# An antibody against a cyanobacterial DUF433 protein

An isoleucine on one helix of the target, surrounded by loops of the starting antibody, is the landmark of this site. The target is a DUF433 domain-containing protein from unclassified Cyanobacteriota, possibly just one domain of it. All structures and outcomes here are predicted by a model, and none is measured.

Target sequence: MQPFTRITCDSEFMAGKPCIRHLPITVETIISMMASHYSTAEIRQTYPELEEADFKEVIAYAKWRIQETNPIDIGNKKVEKICESAT

Starting antibody Fv: VH: QVQLVQSGAEVRKPGASVKVSCKASGDTFNIPALSWVRQAPGQGLEWMGGIFPVLDMTNYAQAFQGRVTITANESTSTAYMELSSLRSEDTAIYYCARLTFEHFILDYWGAGTLVTVSS VL: DIQMTQSPSTLSASIGDRVTITCRASEGIYNDLAWYQQKPGKAPKLLIYKASTLQSGAPSRFSGSGSGTDFTLTISSLQPDDFATYYCQQNYKFPLTFGGGTKLEIK

Backbone model:
Amino acid sequence: MQPFTRITCDSEFMAGKPCIRHLPITVETIISMMASHYSTAEIRQTYPELEEADFKEVIAYAKWRIQETNPIDIGNKKVEKICESAT
Amino acid sequence: QVQLVQSGAEVRKPGASVKVSCKASGDTFNIPALSWVRQAPGQGLEWMGGIFPVLDMTNYAQAFQGRVTITANESTSTAYMELSSLRSEDTAIYYCARLTFEHFILDYWGAGTLVTVSS
Amino acid sequence: DIQMTQSPSTLSASIGDRVTITCRASEGIYNDLAWYQQKPGKAPKLLIYKASTLQSGAPSRFSGSGSGTDFTLTISSLQPDDFATYYCQQNYKFPLTFGGGTKLEIK
Repeated sequence: MQPFTRITCDSEFMAGKPCIRHLPITVETIISMMASHYSTAEIRQTYPELEEADFKEVIAYAKWRIQETNPIDIGNKKVEKICESAT
Repeated sequence: QVQLVQSGAEVRKPGASVKVSCKASGDTFNIPALSWVRQAPGQGLEWMGGIFPVLDMTNYAQAFQGRVTITANESTSTAYMELSSLRSEDTAIYYCARLTFEHFILDYWGAGTLVTVSS
Repeated sequence: DIQMTQSPSTLSASIGDRVTITCRASEGIYNDLAWYQQKPGKAPKLLIYKASTLQSGAPSRFSGSGSGTDFTLTISSLQPDDFATYYCQQNYKFPLTFGGGTKLEIK
């Protein structure tokens, strides 16, 4: 699996929570809105900065996080947990 | 206020199946993920599996793979856990709990459903 | 699977005491550790997550510490409401796994 380029984890931003492209919009917020049956169009009305590719990557990231049991291999390198709380 | 309301106690014979429900209620409640955790009498907590409806995924602990089925009906905000081929060791309280996505913590729990398996 | 070992299994203490409960993971889990409180006949209740972050509404006398494999839950001054069973849980990898529990009893 390739690394996620649209998911950022910065210990100095949003308390290290996984966010979309350093926007103050968390992965959990987007997933929770989808769970409340908001369409991507409706979510973009609330967060106009979001791009269609952001939603695809949020879903792919969420699926990866749920199935993670080992570090992801990228080429001949192992990838640690992509997002990790600084605290 | 967020609440998870579980179905009532069940009594089953060995070899049967049981299906427990968990309904979410509350004006602001959403369920990105929901887990089932059981607790046998005098024992600790054991995670059985979870459902992630937005992702169209389920994840089962290895010990329950093949015997547990977790489903959800999103129109009724209700999740179900079915455990088959029951044994006396399956006598336990079965909890549903909301699983947060960011940290995978169980931040809201149902009151539990006692399932008794006796011959 | 990551195994979580709690100690002690039972702890007797008096109101006003400072108590410490420990939890060890079989492999490094960073700070992906939660603590739950369970009273008899009740569901567990989330108390602490990310090893040291107090859940909203939890009393400030509870604190958590640790990272990697070794973690502690501390109650600075026991209150009557604190006599319960406490469970740690790792949330680093699926399946999620719990420690065996620590029953805190009145001395």

Numbering runs sequentially along each chain. H: and L: mark the heavy and light chains, and target residues, such as that isoleucine, I66, have no prefix. Each step mutates the parent, the best design so far, and is compared with it.

## H:E102->M and L:D32->S

H:E102, in CDR-H3, touches K17 and the like-charged E28, hydrogen bonding to E28 through its backbone. L:D32 has no steady contact. Does this variant lose affinity?

No, predicted affinity is preserved, and the parent stays. Methionine still touches both residues, while its backbone bonds to R65 instead. Removing the charge clash brings no evident net gain in this pairing.

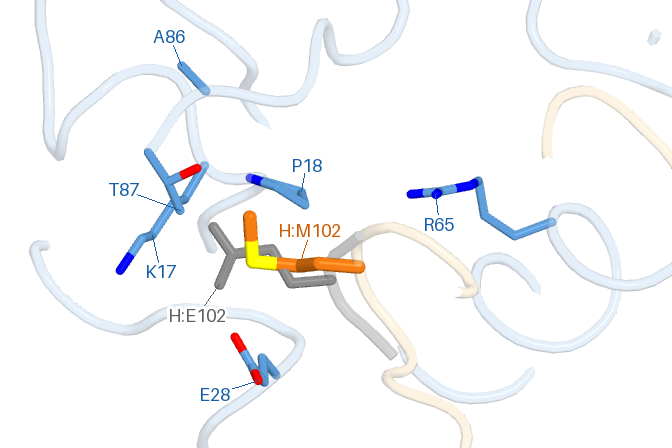
H:E102->M near K17, E28 and R65, with the old side chain gray, the new one orange and target residues blue. Throughout, dashed lines are the polar contacts of just the one model drawn; only those that persist from model to model count as bonds in the text.

## H:F52->Y

H:F52, in CDR-H2, rests against I66. Would tyrosine make the binder better?

Probably, yes, and this becomes the parent. The ring still meets I66, while H:F101 trades V27 and I66 for I31. The added hydroxyl has no evident partner, so the contacts leave the predicted gain unexplained.

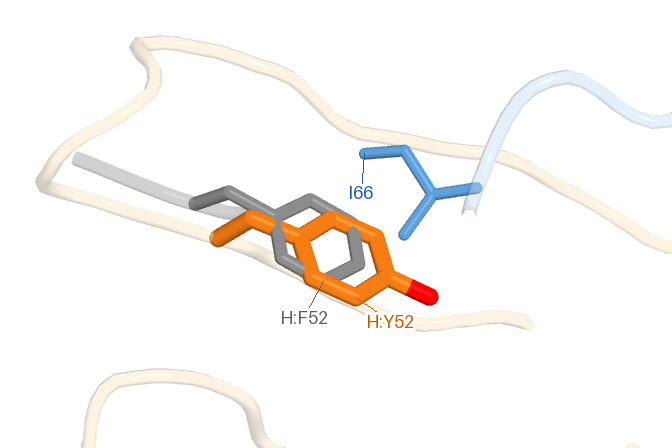
H:F52->Y beside I66.

## H:F101->L and H:F104->L

In CDR-H3, H:F101 lies against I31 and A62, and H:F104 against R65 and I66. What do two leucines do to binding?

They impair it in the prediction. H:L101 keeps I31 and gains a backbone bond to E28 but loses A62, and H:L104 only grazes its partners. The smaller side chains probably cover this surface less fully.

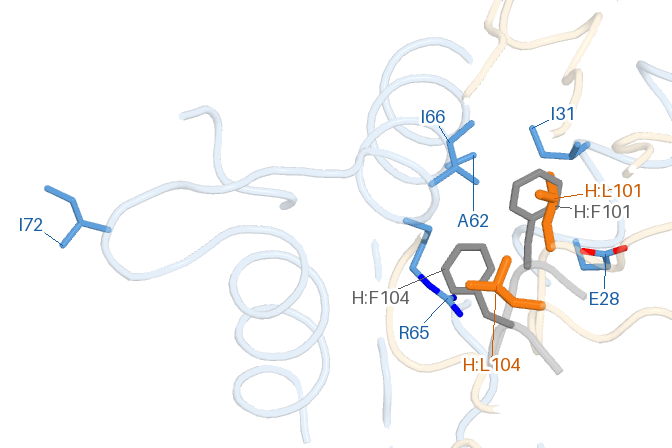
H:F101->L and H:F104->L among E28, I31, A62, R65 and I66.

## H:F101->L and L:F94->L

H:F101 touches I31 and A62, while L:F94, in CDR-L3, touches R65 and I66. Can I order this pair without worrying about losing binding?

No, binding likely drops. H:L101 again loses A62, and L:L94 keeps only I66. Suspicion falls on the shared H:F101->L, though neither step isolates it.

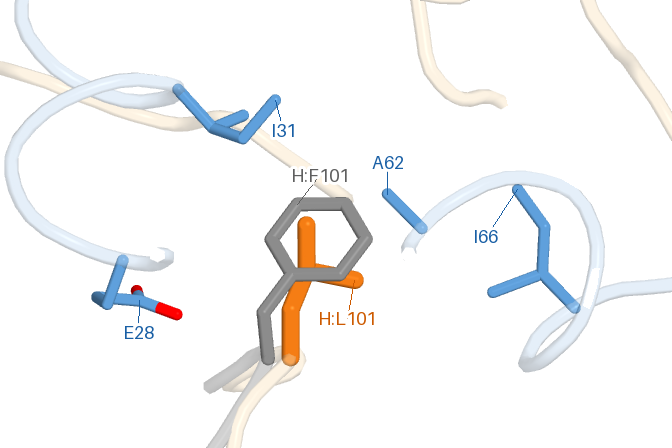
H:F101->L with E28, I31, A62 and I66.

## H:Y52->L, H:L55->I and L:K50->N

H:Y52 meets I66, H:L55 nestles against I59, A62 and K63, and L:K50 skims E84. Does this variant lose affinity?

Yes, predicted affinity falls sharply, and the model finds no reliable binding arrangement. Losing a ring and moving a side-chain branch may spoil the fit of CDR-H2 against the helix, but the mutations cannot be separated.

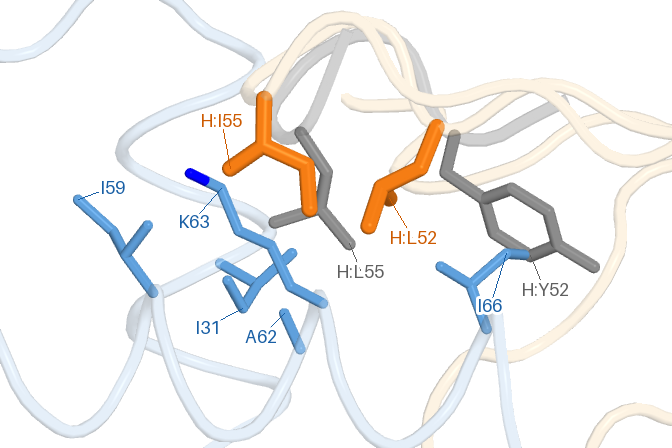
H:L55->I and H:Y52->L near I59, A62, K63 and I66.

## H:E102->D and L:K93->F

H:E102 touches K17 and P18 and sits near the negative E28. L:K93 just brushes E68. Would these mutations make the binder better?

Probably, yes, and both carry forward. H:D102 forms a salt bridge with K17, and L:F93 meets N70. The shorter acid may place its charge better, although the new ring could also contribute.

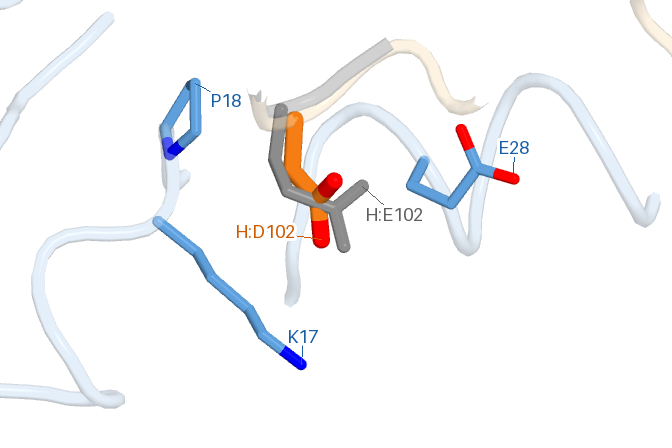
H:E102->D beside K17, P18 and E28.

## H:F29->D and H:Y52->P

H:F29, in CDR-H1, has no steady contact, and H:Y52 leans on I66. How does binding respond?

It is severely impaired in the model, which cannot place the antibody with confidence. Proline removes the aromatic ring and restricts the backbone, plausibly distorting CDR-H2. The new aspartate may also matter.

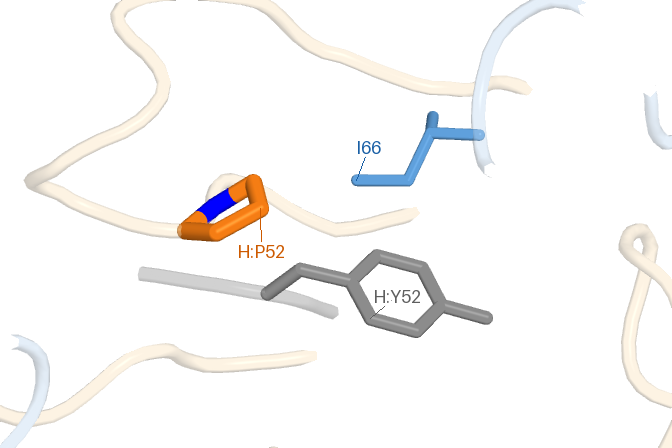
H:Y52->P beside I66.

## H:F29->S, H:H103->Y and L:T53->N

H:H103, in CDR-H3, only grazes A15, G16 and K17. The other two have no steady contacts. Can I order this without worrying about losing binding?

Yes, binding should improve, and all three join the parent. H:Y103 hydrogen bonds to the A15 backbone and lies against K17, while H:S29 and L:N53 still make no steady contact. Elsewhere, H:P32 gains A35, H:N59 packs against I66 and H:F101 against E28. Tyrosine's longer reach is a plausible cause, though it is not tested alone.

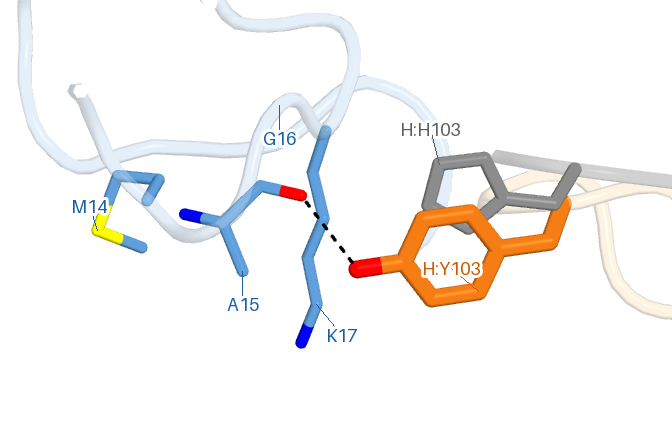
H:H103->Y along M14, A15, G16 and K17.

## H:T58->N, H:N59->W and L:Y92->W

H:T58 has no steady contact, H:N59 touches I66 and hydrogen bonds to its backbone, and L:Y92 rests on K81. Does this variant lose affinity?

Yes, the predicted loss is large. H:W59 touches I66 without the hydrogen bond, L:W92 leaves K81 and barely reaches P71, and H:P32 loses I31 and A35. The bulky rings seem to disturb a fit that depends on smaller side chains.

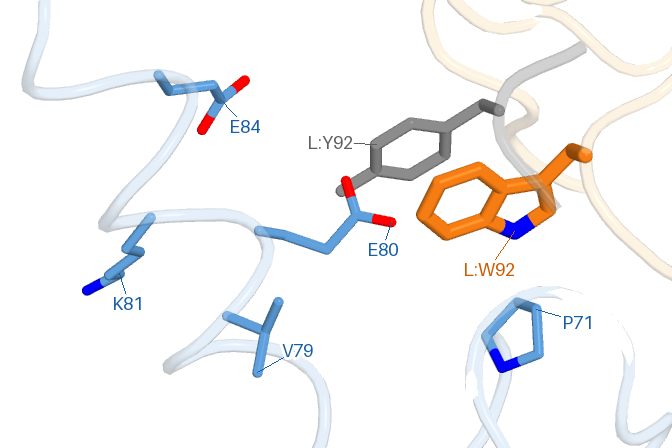
L:Y92->W near P71, K81 and E84.

## H:F101->I

H:F101 now spans E28, I31, A62 and I66, with a backbone bond to E28. Would isoleucine make the binder better?

Probably not; it looks far worse. The backbone bond survives, but the packing disappears. This lone mutation suggests that hydrophobicity is not enough: the ring's reach appears to matter, as the leucine variants also imply.

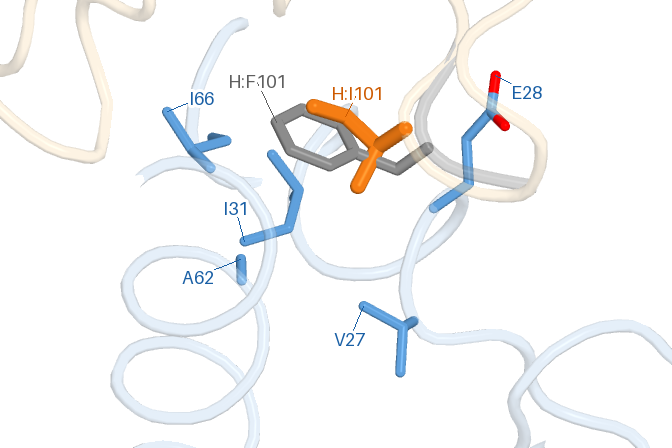
H:F101->I among E28, I31, A62 and I66.

## H:M57->D and H:T100->Y

H:M57, in CDR-H2, lies across K63, I66 and Q67, while H:T100 hardly reaches E28. What happens to binding?

The prediction is a steep decline, with no dependable model of the complex. A short acid probably suits I66 poorly, and tyrosine may crowd CDR-H3. Either could be responsible.

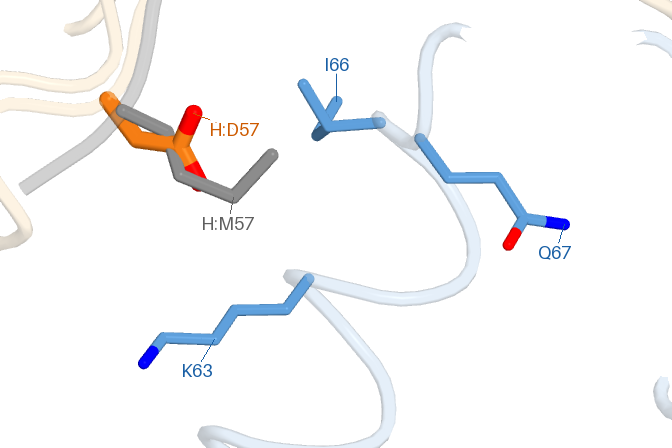
H:M57->D laid onto the parent's pose, near K63, I66 and Q67.

## H:D102->H and L:Y92->D

H:D102 forms a salt bridge with K17 and also touches E28. L:Y92 lies against K81. Can I order these without risking binding?

No, binding likely drops a long way. Histidine keeps both neighbors but loses the bridge, and H:P32 loses I31 and A35. L:D92 gains a bridge to K81, which apparently cannot offset the lost pairing and packing.

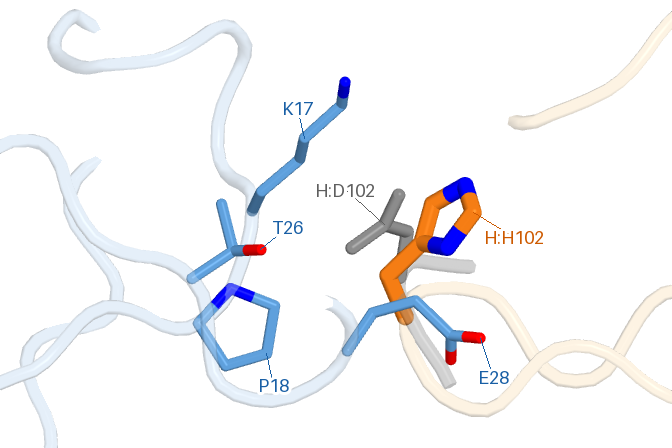
H:D102->H beside K17, P18, T26 and E28.

## H:T28->Y and H:T100->Y

H:T28 has no steady contact, and H:T100 skims the target's E28. Does this variant lose affinity?

Yes, heavily, according to the model. H:Y28 finds no steady partner. H:Y100 packs against E28, but H:D102 loses its K17 bridge, and H:N30 and H:P32 leave A35. The added bulk may push neighbors out of position.

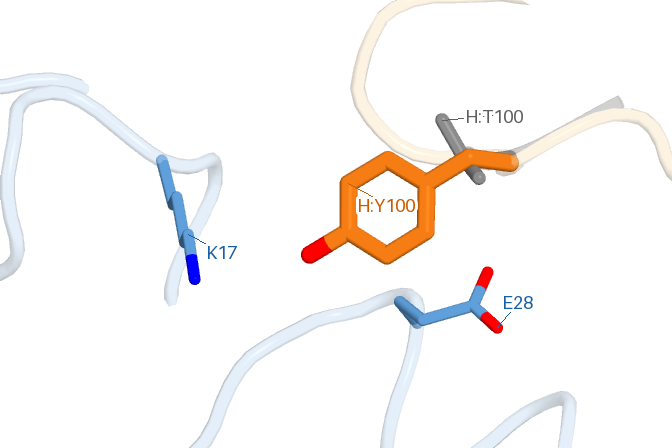
H:T100->Y near K17 and E28.

## H:T28->Y, H:F101->I and L:F94->N

H:T28 lacks a steady partner, H:F101 covers E28, I31, A62 and I66, and L:F94 touches I66. Would this combination make the binder better?

Probably not; it looks much worse. H:I101 retains only I31, and L:N94 leaves I66 to hydrogen bond with the T69 backbone. H:F101->I is damaging alone, so it may account for the result.

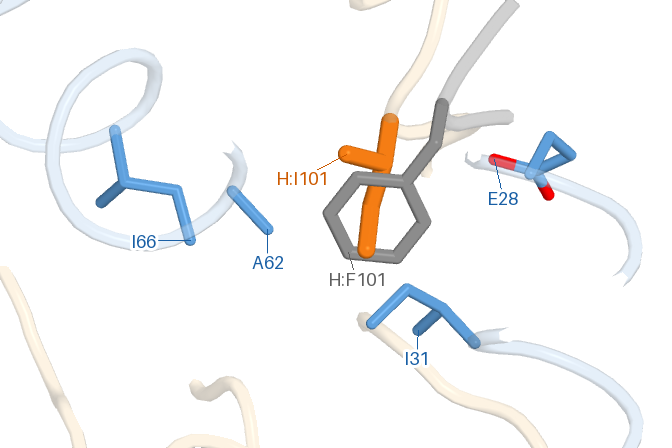
H:F101->I with E28, I31, A62 and I66.

## H:L34->I, H:M57->D and L:F94->N

H:L34 has no steady contact, H:M57 spans K63, I66 and Q67, and L:F94 meets I66. What is the effect on binding?

It is greatly weakened in the prediction, and the antibody shifts on the target. H:D57 keeps only I66, while L:N94 moves to E68. Replacing hydrophobic groups with polar ones around I66 is a likely cause.

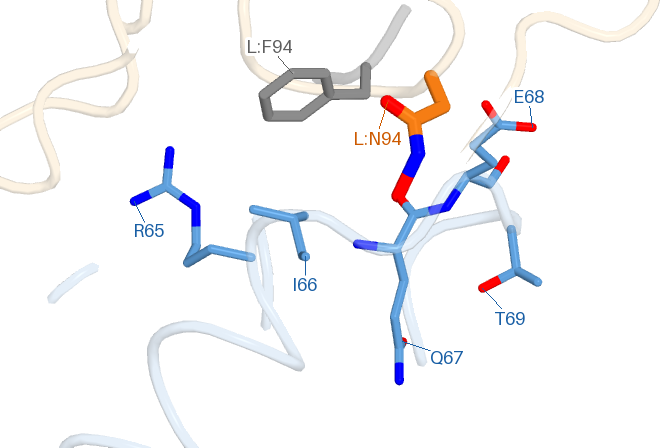
L:F94->N near R65, I66, E68 and T69.

## H:N30->F and H:Y103->E

H:N30 touches A35 and S36, while H:Y103 bonds to the A15 backbone and rests on K17. Can I order this pair and expect binding to hold?

No, binding likely drops. H:F30 adds H37, but H:E103 loses the hydrogen bond and scarcely touches K17. An opposite charge seems a poor substitute for tyrosine's fit.

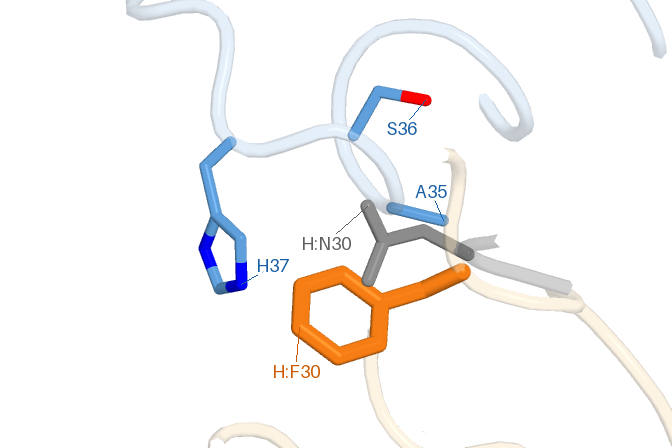
H:N30->F beside A35, S36 and H37.

## The resulting design

The best design carries H:F29->S, H:F52->Y, H:E102->D, H:H103->Y, L:T53->N and L:K93->F. It is predicted to bind far better than the start, with moderate confidence in the modelled interface.

Its sequence: VH: QVQLVQSGAEVRKPGASVKVSCKASGDTSNIPALSWVRQAPGQGLEWMGGIYPVLDMTNYAQAFQGRVTITANESTSTAYMELSSLRSEDTAIYYCARLTFDYFILDYWGAGTLVTVSS VL: DIQMTQSPSTLSASIGDRVTITCRASEGIYNDLAWYQQKPGKAPKLLIYKASNLQSGAPSRFSGSGSGTDFTLTISSLQPDDFATYYCQQNYFFPLTFGGGTKLEIK

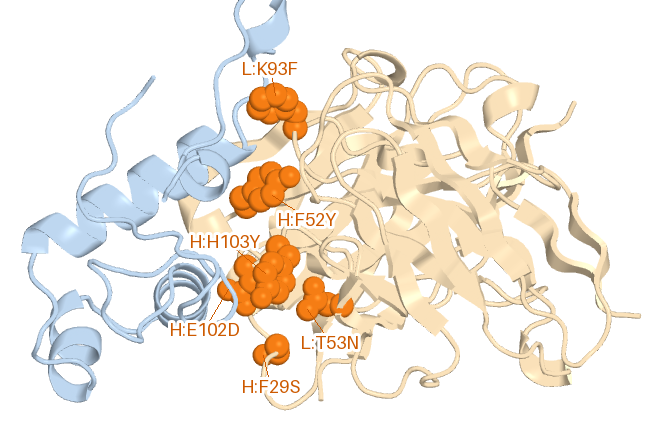
The whole final complex, target pale blue and binder pale orange, with side chains that differ from the start as orange spheres.

## What does this target want from a binder?

The predictions favor hydrophobic cover around I66, supplied by H:Y52, H:M57, H:F104 and L:F94, with H:N59 bonding to its backbone. H:L55 covers I59, A62 and K63, while H:P32 and H:V54 meet A35. The clearest single preferences are tyrosine over phenylalanine at H:52 and phenylalanine over isoleucine at H:101, where the ring reaches from I31 to A62 and I66.

Around K17, the favored designs have a short acid at H:102 and tyrosine at H:103. The light chain adds L:Y92 and L:D32 at K81, and L:F93 at P71, though these are not tested alone.

The predictions argue against shrinking the interface's aromatic rings, putting short polar side chains in place of the hydrophobic ones around I66, and adding bulk at H:59 or H:100. Most of that evidence comes from combined mutations, in which a new contact often fails to make up for those it displaces.